# Nanobody variants against a NusB/RsmB/TIM44 domain-containing protein

The target is a NusB/RsmB/TIM44 domain-containing protein from *Candidatus* Pelagibacterales.

Target sequence: MIPKKTNSNKSPRVRVIQKLYSNLINPDDKIIYTKSQFKKFIKDVTEGTIERKDLIEETIIKHLKNDIDLDKTDKILKIIIFAAIFELLFKHNNPKKVIISEYLKTSEFFLEKTKIGYLNAILDKIGNILRKDQ

Starting nanobody, numbered sequentially along the chain: QVQLVESGGGLVRPGGSLRLSCAASGSTSSIMAMGWYRQAPGKQRELVARIFDDGFTIYADSVKGRFTISRDNAKNAVYLQMNSLKPEDTAVYYCNAQTWSDLTLEYWGQGTQVTVSS

Here is the predicted structure of the unmutated complex.
Amino acid sequence: MIPKKTNSNKSPRVRVIQKLYSNLINPDDKIIYTKSQFKKFIKDVTEGTIERKDLIEETIIKHLKNDIDLDKTDKILKIIIFAAIFELLFKHNNPKKVIISEYLKTSEFFLEKTKIGYLNAILDKIGNILRKDQ
Amino acid sequence: QVQLVESGGGLVRPGGSLRLSCAASGSTSSIMAMGWYRQAPGKQRELVARIFDDGFTIYADSVKGRFTISRDNAKNAVYLQMNSLKPEDTAVYYCNAQTWSDLTLEYWGQGTQVTVSS
């Protein structure tokens, strides 16, 4: 049996991706957040990513149009990119490298290994653009 | 150290059903997700289904509506109910466990053969 408390404390971004994927499949359903020390973080990033979807899409088109075709990109890969960009734009408490490394680690639960290298390249590029101070 | 033991593979006719089982043992406290991958001859290994510690599930498009993944947390086991089997489902099916760790992120079983043949 997996201890729920331990995994919840070490994997808040896995829960963000799960919530965003569920919202994509069932957009009319209310998003339910379980009690945890990361509940506020999970809620902020999940709902912020949904609320700022148009800004995030504009950001990708402006800076990454030659690197990604959103219409041909896997749905979960897009969700990971969107959540990462939301944090890069709005969650300044965490350094760029921490955000990127956490989403790469998170992506291993959702993506084939062949897609993780591509994700790394995308996040490195957009991270350098959005967080220019190194 | 996690060990995964699969069972339930075999030969079945098209339209038939099989149930795969995978039991996890050892240091299972770090397991966040368990699931099934498959690999057919000459093809790349692909995800079939995954279930997370909170019950969240992911399925490949090719198996949605036909396969159901479930978990028994008390037994540290996952099951794959495979219905309406097709010849293209023929593959070696591998149990996989994924952890949240800095060192070891996943563990694999040895695989079990599923053959769907008319």

All structures and binding effects described here are computed, not measured.

## 1. M32L and F56Y

The binder's M32, in CDR1, packs against target S11, V14 and F109, while its F56, in CDR2, lies against Q18 and Y21. With M32L and F56Y, the binder is likely much looser than the starting design. No reliable pose emerges. A branched leucine or an added hydroxyl may fit poorly, but the two effects cannot be separated.

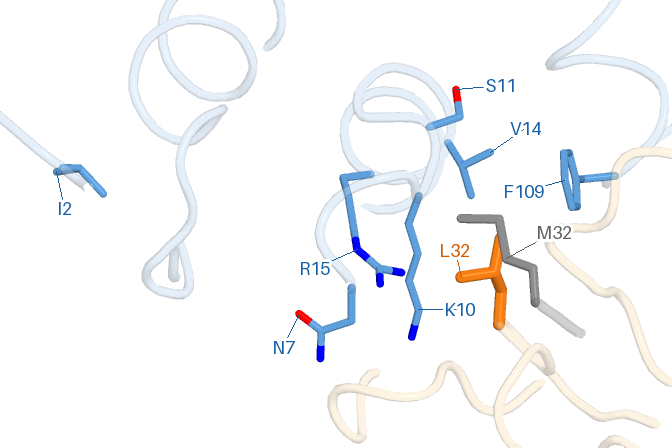
M32L near target S11, V14 and F109, with the old side chain gray, the new one orange and target residues blue. Dashes in these pictures mark polar contacts in a single prediction; the text follows the consensus of the predictions, so the two can differ.

## 2. S29F

S29F replaces a CDR1 serine that only grazes target P3 and N7. Predicted affinity falls sharply, and the binding pose becomes uncertain. So slight a contact does not explain the loss, though a ring might crowd the target's N-terminus.

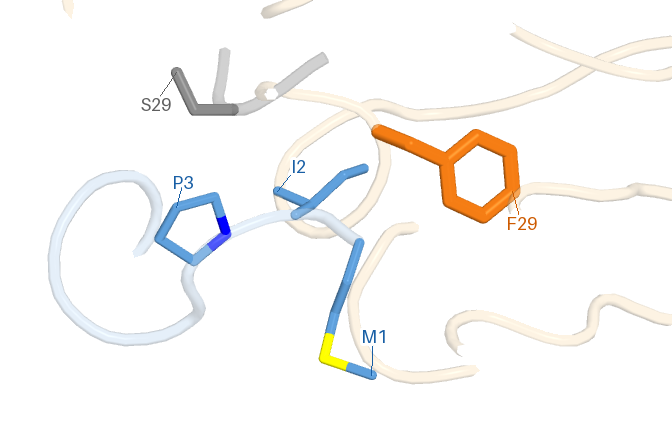
S29F overlaid on the earlier pose, near target M1, I2 and P3.

## 3. F52L

In CDR2, F52 rests on a hydrophobic patch formed by target V14, F109 and F110. Bearing F52L, the binder is predicted to bind far less strongly. It finds no dependable pose, which suggests that this patch needs a broad aromatic face as well as hydrophobicity.

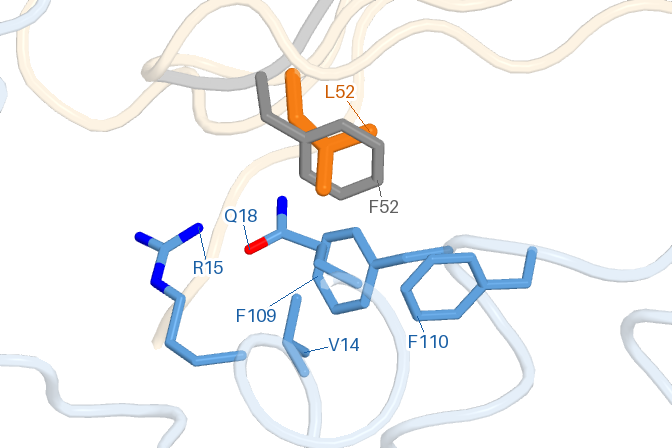
F52L near target V14, F109 and F110.

## 4. D53W

D53, also in CDR2, hydrogen-bonds to target N7 and forms a salt bridge with R15. D53W severely impairs modelled binding, leaving no credible placement. Tryptophan probably fails by removing the charge that pairs with R15 and adding bulk at a polar site.

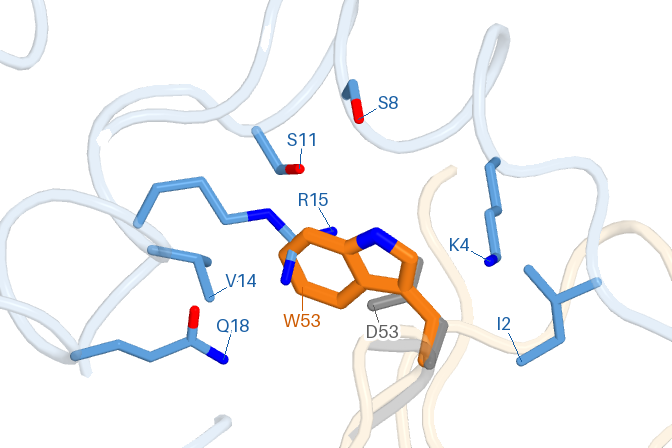
D53W overlaid on the earlier pose, near target S11, V14 and R15.

## 5. S29Y and D53S

This variant combines S29Y, at the light contact with target P3 and N7, with D53S, at the link to N7 and R15. The binder is likely much looser than the best design so far, and its pose is unresolved. Either another ring at position 29 or the missing charge at 53 could be responsible.

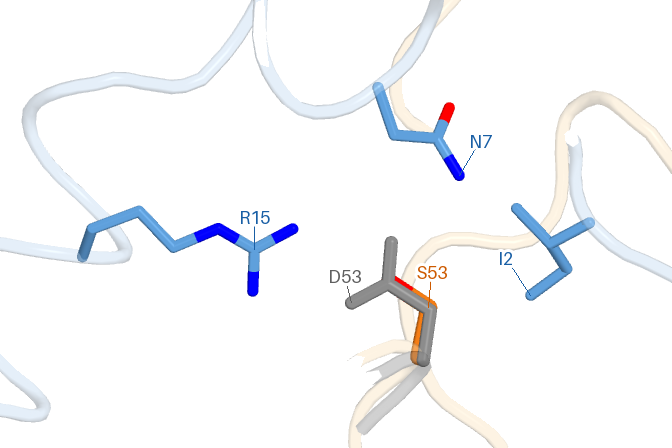
D53S overlaid on the earlier pose, near target N7 and R15.

## 6. F56D and L105F

F56D replaces the ring lying on target Q18 and Y21, and L105F alters a CDR3 residue with no stable target contact. Expected affinity worsens greatly, with no trustworthy pose. Exchanging a packed ring for a small charged group is a plausible cause, although L105F may contribute.

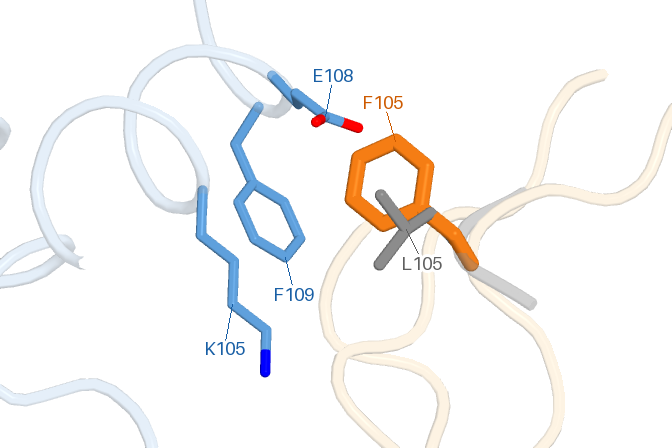
L105F overlaid on the earlier pose, near target K105, E108 and F109.

## 7. R50K

The binder's R50, in CDR2, donates a hydrogen bond to the backbone of target F109. Bearing R50K, the binder is predicted to bind more strongly, and this becomes the best design so far.

Lysine keeps the bond, and the binder's M32 gains a contact with target N7. Its compact amine may serve the backbone carbonyl while letting the surfaces settle together more easily than arginine's broad tip does.

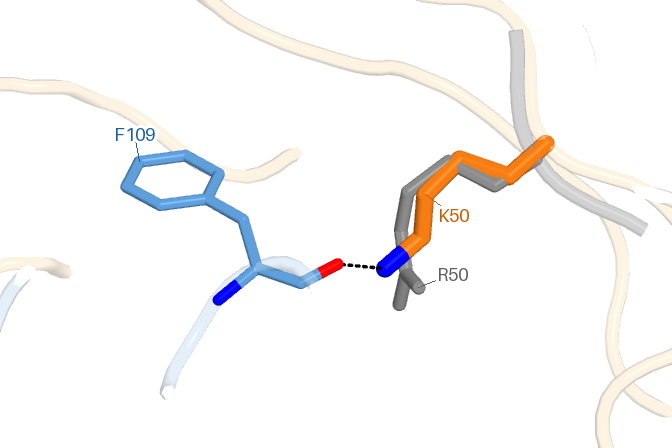
R50K beside target F109.

## 8. F56L

On the R50K background, F56L alone replaces the ring that contacts target Q18 and Y21. The change greatly weakens predicted binding. The binder adopts a different pose, in which leucine touches Y21 but not Q18. Phenylalanine probably helps set the orientation by spanning both helical residues.

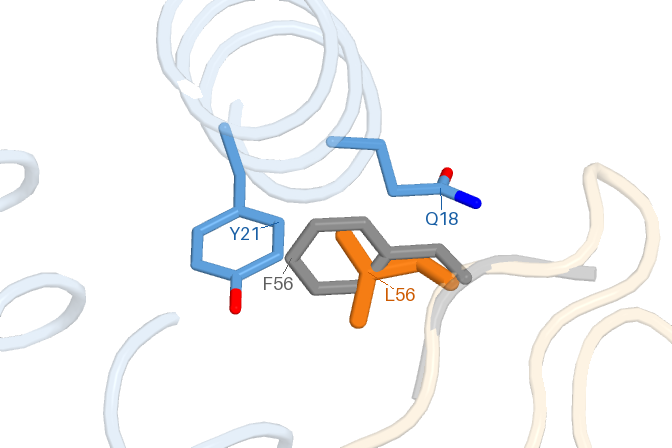
F56L near target Q18 and Y21, with the old binder overlaid on the new pose.

## 9. D54L

D54, in CDR2, forms a second salt bridge with target R15. With D54L, the binder is likely far looser than the best design so far. No convincing pose is found, suggesting that R15 is best met by both aspartates, and that a hydrocarbon cannot stand in for one.

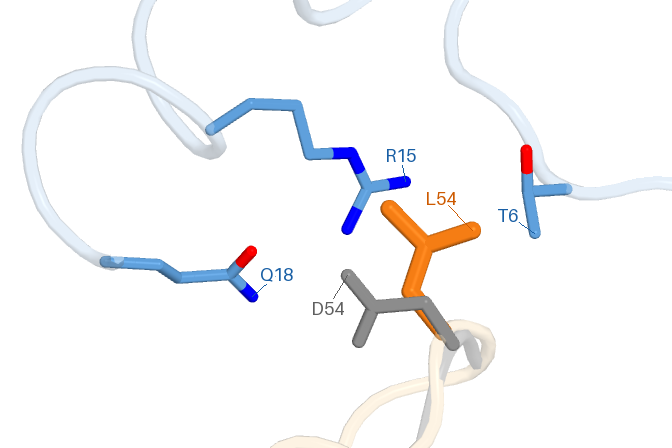
D54L overlaid on the earlier pose, near target T6, R15 and Q18.

## 10. S29D and D53N

S29D alters a residue that brushes target N7. D53N neutralizes one that now touches T6, hydrogen-bonds to N7 and pairs with R15. Computed affinity drops steeply, and the pose is indeterminate. Asparagine keeps aspartate's shape, so the result fits a need for charge at 53, but S29D could equally be responsible.

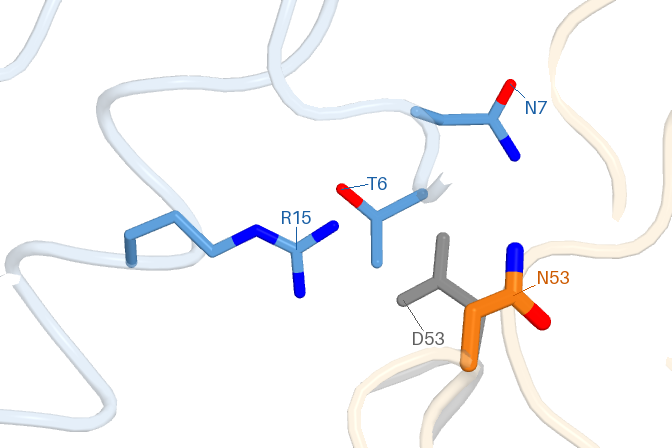
D53N overlaid on the earlier pose, near target T6, N7 and R15.

## 11. Q98D

In CDR3, Q98 hydrogen-bonds to the backbone of target E108 and packs against F109. Bearing Q98D, the binder is expected to bind much less strongly. It has no reliable placement. Aspartate is shorter, cannot donate that bond and brings negative charge toward E108, all of which may count against it.

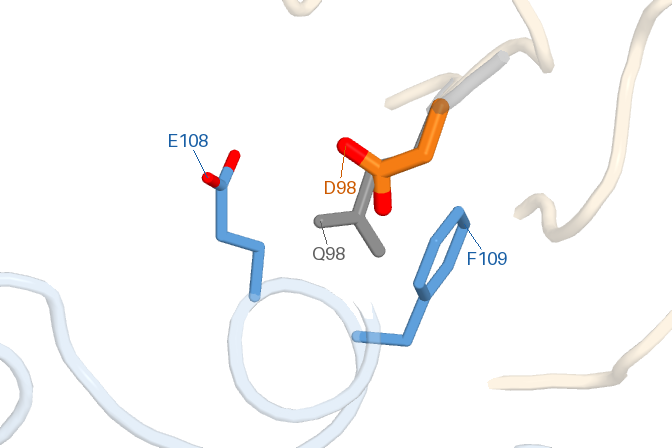
Q98D overlaid on the earlier pose, near target E108 and F109.

## 12. D54W and T99S

D54W replaces a partner of target R15, while T99S trims a CDR3 residue in marginal contact with F109. The pair badly impairs predicted binding and leaves the pose uncertain. Loss of the salt bridge would agree with D54L, though the effect of T99S is unknown.

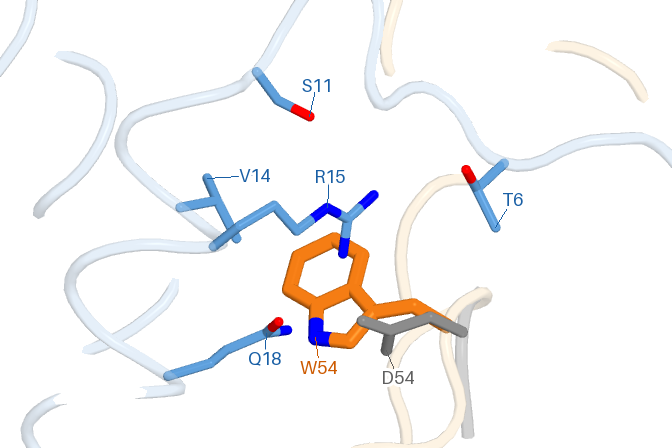
D54W overlaid on the earlier pose, near target V14, R15 and Q18.

## 13. T104N

The CDR3 residue T104 packs against target E108 and F109. With T104N, the binder is likely tighter than the best design so far, and the change is carried forward with R50K.

Asparagine hydrogen-bonds to E108 and to the backbone of target K105, while packing against K105 and F109. Its amide reaches farther than threonine's hydroxyl, which probably lets it engage the polar groups of this helix without giving up the neighbouring ring.

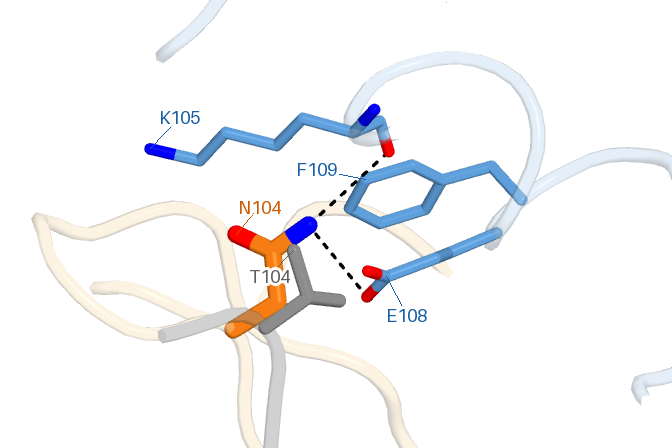
T104N beside target K105, E108 and F109.

## 14. I58L and S101E

I58L alters a CDR2 residue packed against target F110. S101E alters a CDR3 residue whose backbone hydrogen-bonds to target K105. Predicted affinity improves, and both changes join the best design so far.

Leucine now contacts Y21 as well as F110. E101 retains the backbone bond, and the binder's D102 gains one to K105. Leucine's different branching may bridge the two rings better, and glutamate may suit the nearby positive charge, although it shows no salt bridge. Neither change can be credited alone.

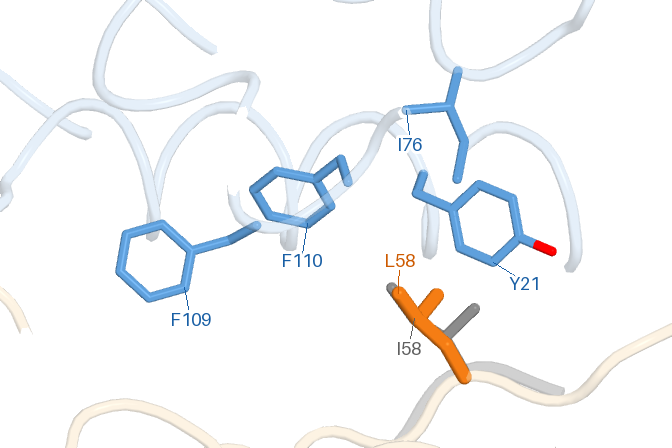
I58L near target Y21, F109 and F110.

## 15. Q98I

Q98I replaces the glutamine that bonds to the target's E108 backbone and lies against F109. Bearing this substitution, the binder is predicted to bind far more weakly, with no settled pose. Isoleucine adds no charge but has no amide, so a hydrophobic surface alone seems insufficient here.

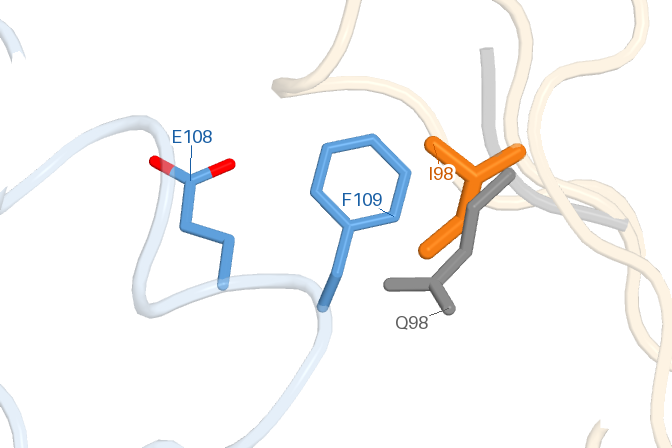
Q98I overlaid on the earlier pose, near target E108 and F109.

## 16. S30V and W100D

S30V alters a CDR1 residue that skims target N7. W100D replaces a CDR3 tryptophan that bonds to the backbone of K10 and packs against K10, S11, V14, K105 and F109. Together they impair modelled binding.

V30 packs against N7, while D100 hydrogen-bonds to S8 and S11 and touches S8 and K10. Elsewhere, the binder's I31 and M32 lose their contacts with N7, and L58 loses Y21. The new polar bonds probably cannot replace a ring spanning two target segments, though S30V may share responsibility.

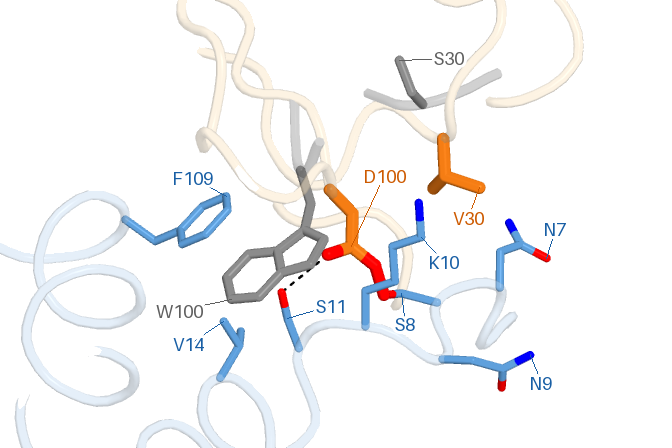
W100D and S30V near target N7, S8, K10, S11 and F109.

## 17. E101Y

The binder's E101 contacts target K105 through a backbone hydrogen bond. With E101Y, the binder is likely looser than the best design so far. Tyrosine keeps that bond, but neighbouring D102 loses its own backbone bond to K105. The bulkier, neutral side chain may alter how the loop sits against the lysine.

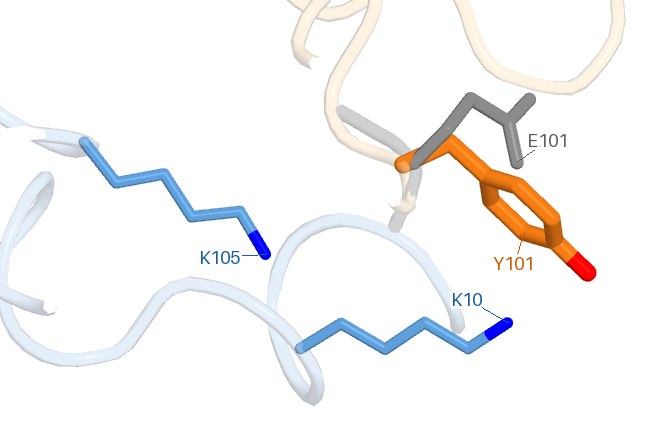
E101Y near target K10 and K105.

## 18. Q98N

Q98N shortens the side chain that contacts the target's E108 backbone and F109 by one methylene. Predicted affinity worsens greatly.

Asparagine keeps both contacts, but the pose shifts. The binder's E101, D102 and N104 lose backbone-mediated bonds with target K105, while framework N76 gains contacts with target M1. The shorter amide probably holds its partner only by moving the binder, so glutamine's length appears to matter along with its chemistry.

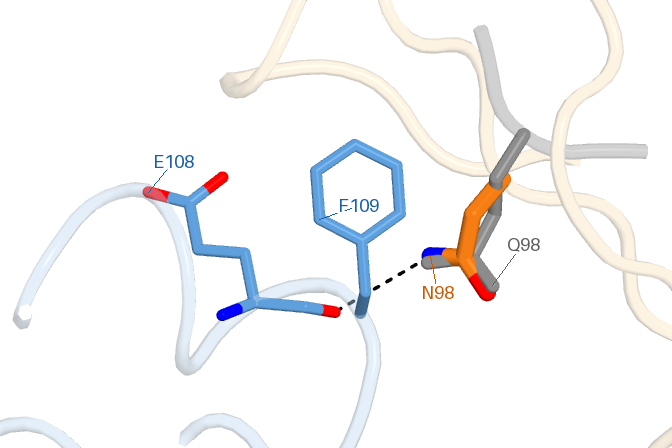
Q98N beside target E108 and F109.

## What the target favors

The best design overall is variant 14, carrying R50K, I58L, S101E and T104N. It is predicted to bind far better than the starting nanobody, with a confidently modelled interface.

Final sequence: QVQLVESGGGLVRPGGSLRLSCAASGSTSSIMAMGWYRQAPGKQRELVAKIFDDGFTLYADSVKGRFTISRDNAKNAVYLQMNSLKPEDTAVYYCNAQTWEDLNLEYWGQGTQVTVSS

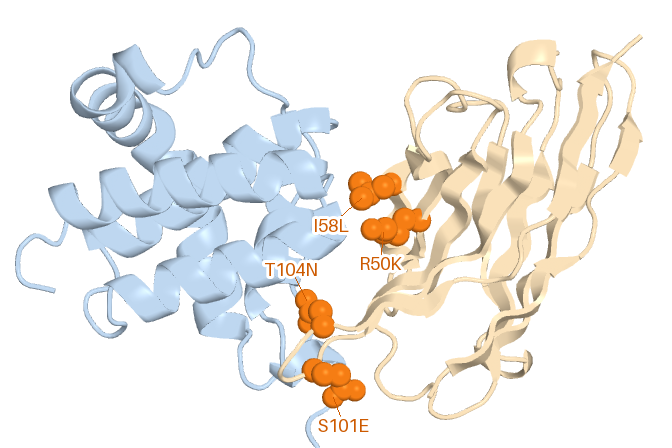
The final complex, with the target pale blue, the binder pale orange and the changed side chains as orange spheres.

The predictions favor aromatic side chains on the target's hydrophobic surface: binder F52 on V14, F109 and F110, F56 on Q18 and Y21, and probably W100 between the K10 and F109 segments. Leucine fits at 58, though it was tested only alongside S101E.

Around this core, the predictions favor aspartates at binder positions 53 and 54 facing target R15, and lysine at 50 for the F109 backbone. The target's K105–F109 helix is best met by glutamine at 98 and asparagine at 104, with glutamate preferred to tyrosine at 101.

The changes to avoid, on these predictions, are shrinking the aromatic residues, removing either aspartate, shortening or replacing Q98, and placing a ring at 29 or 101.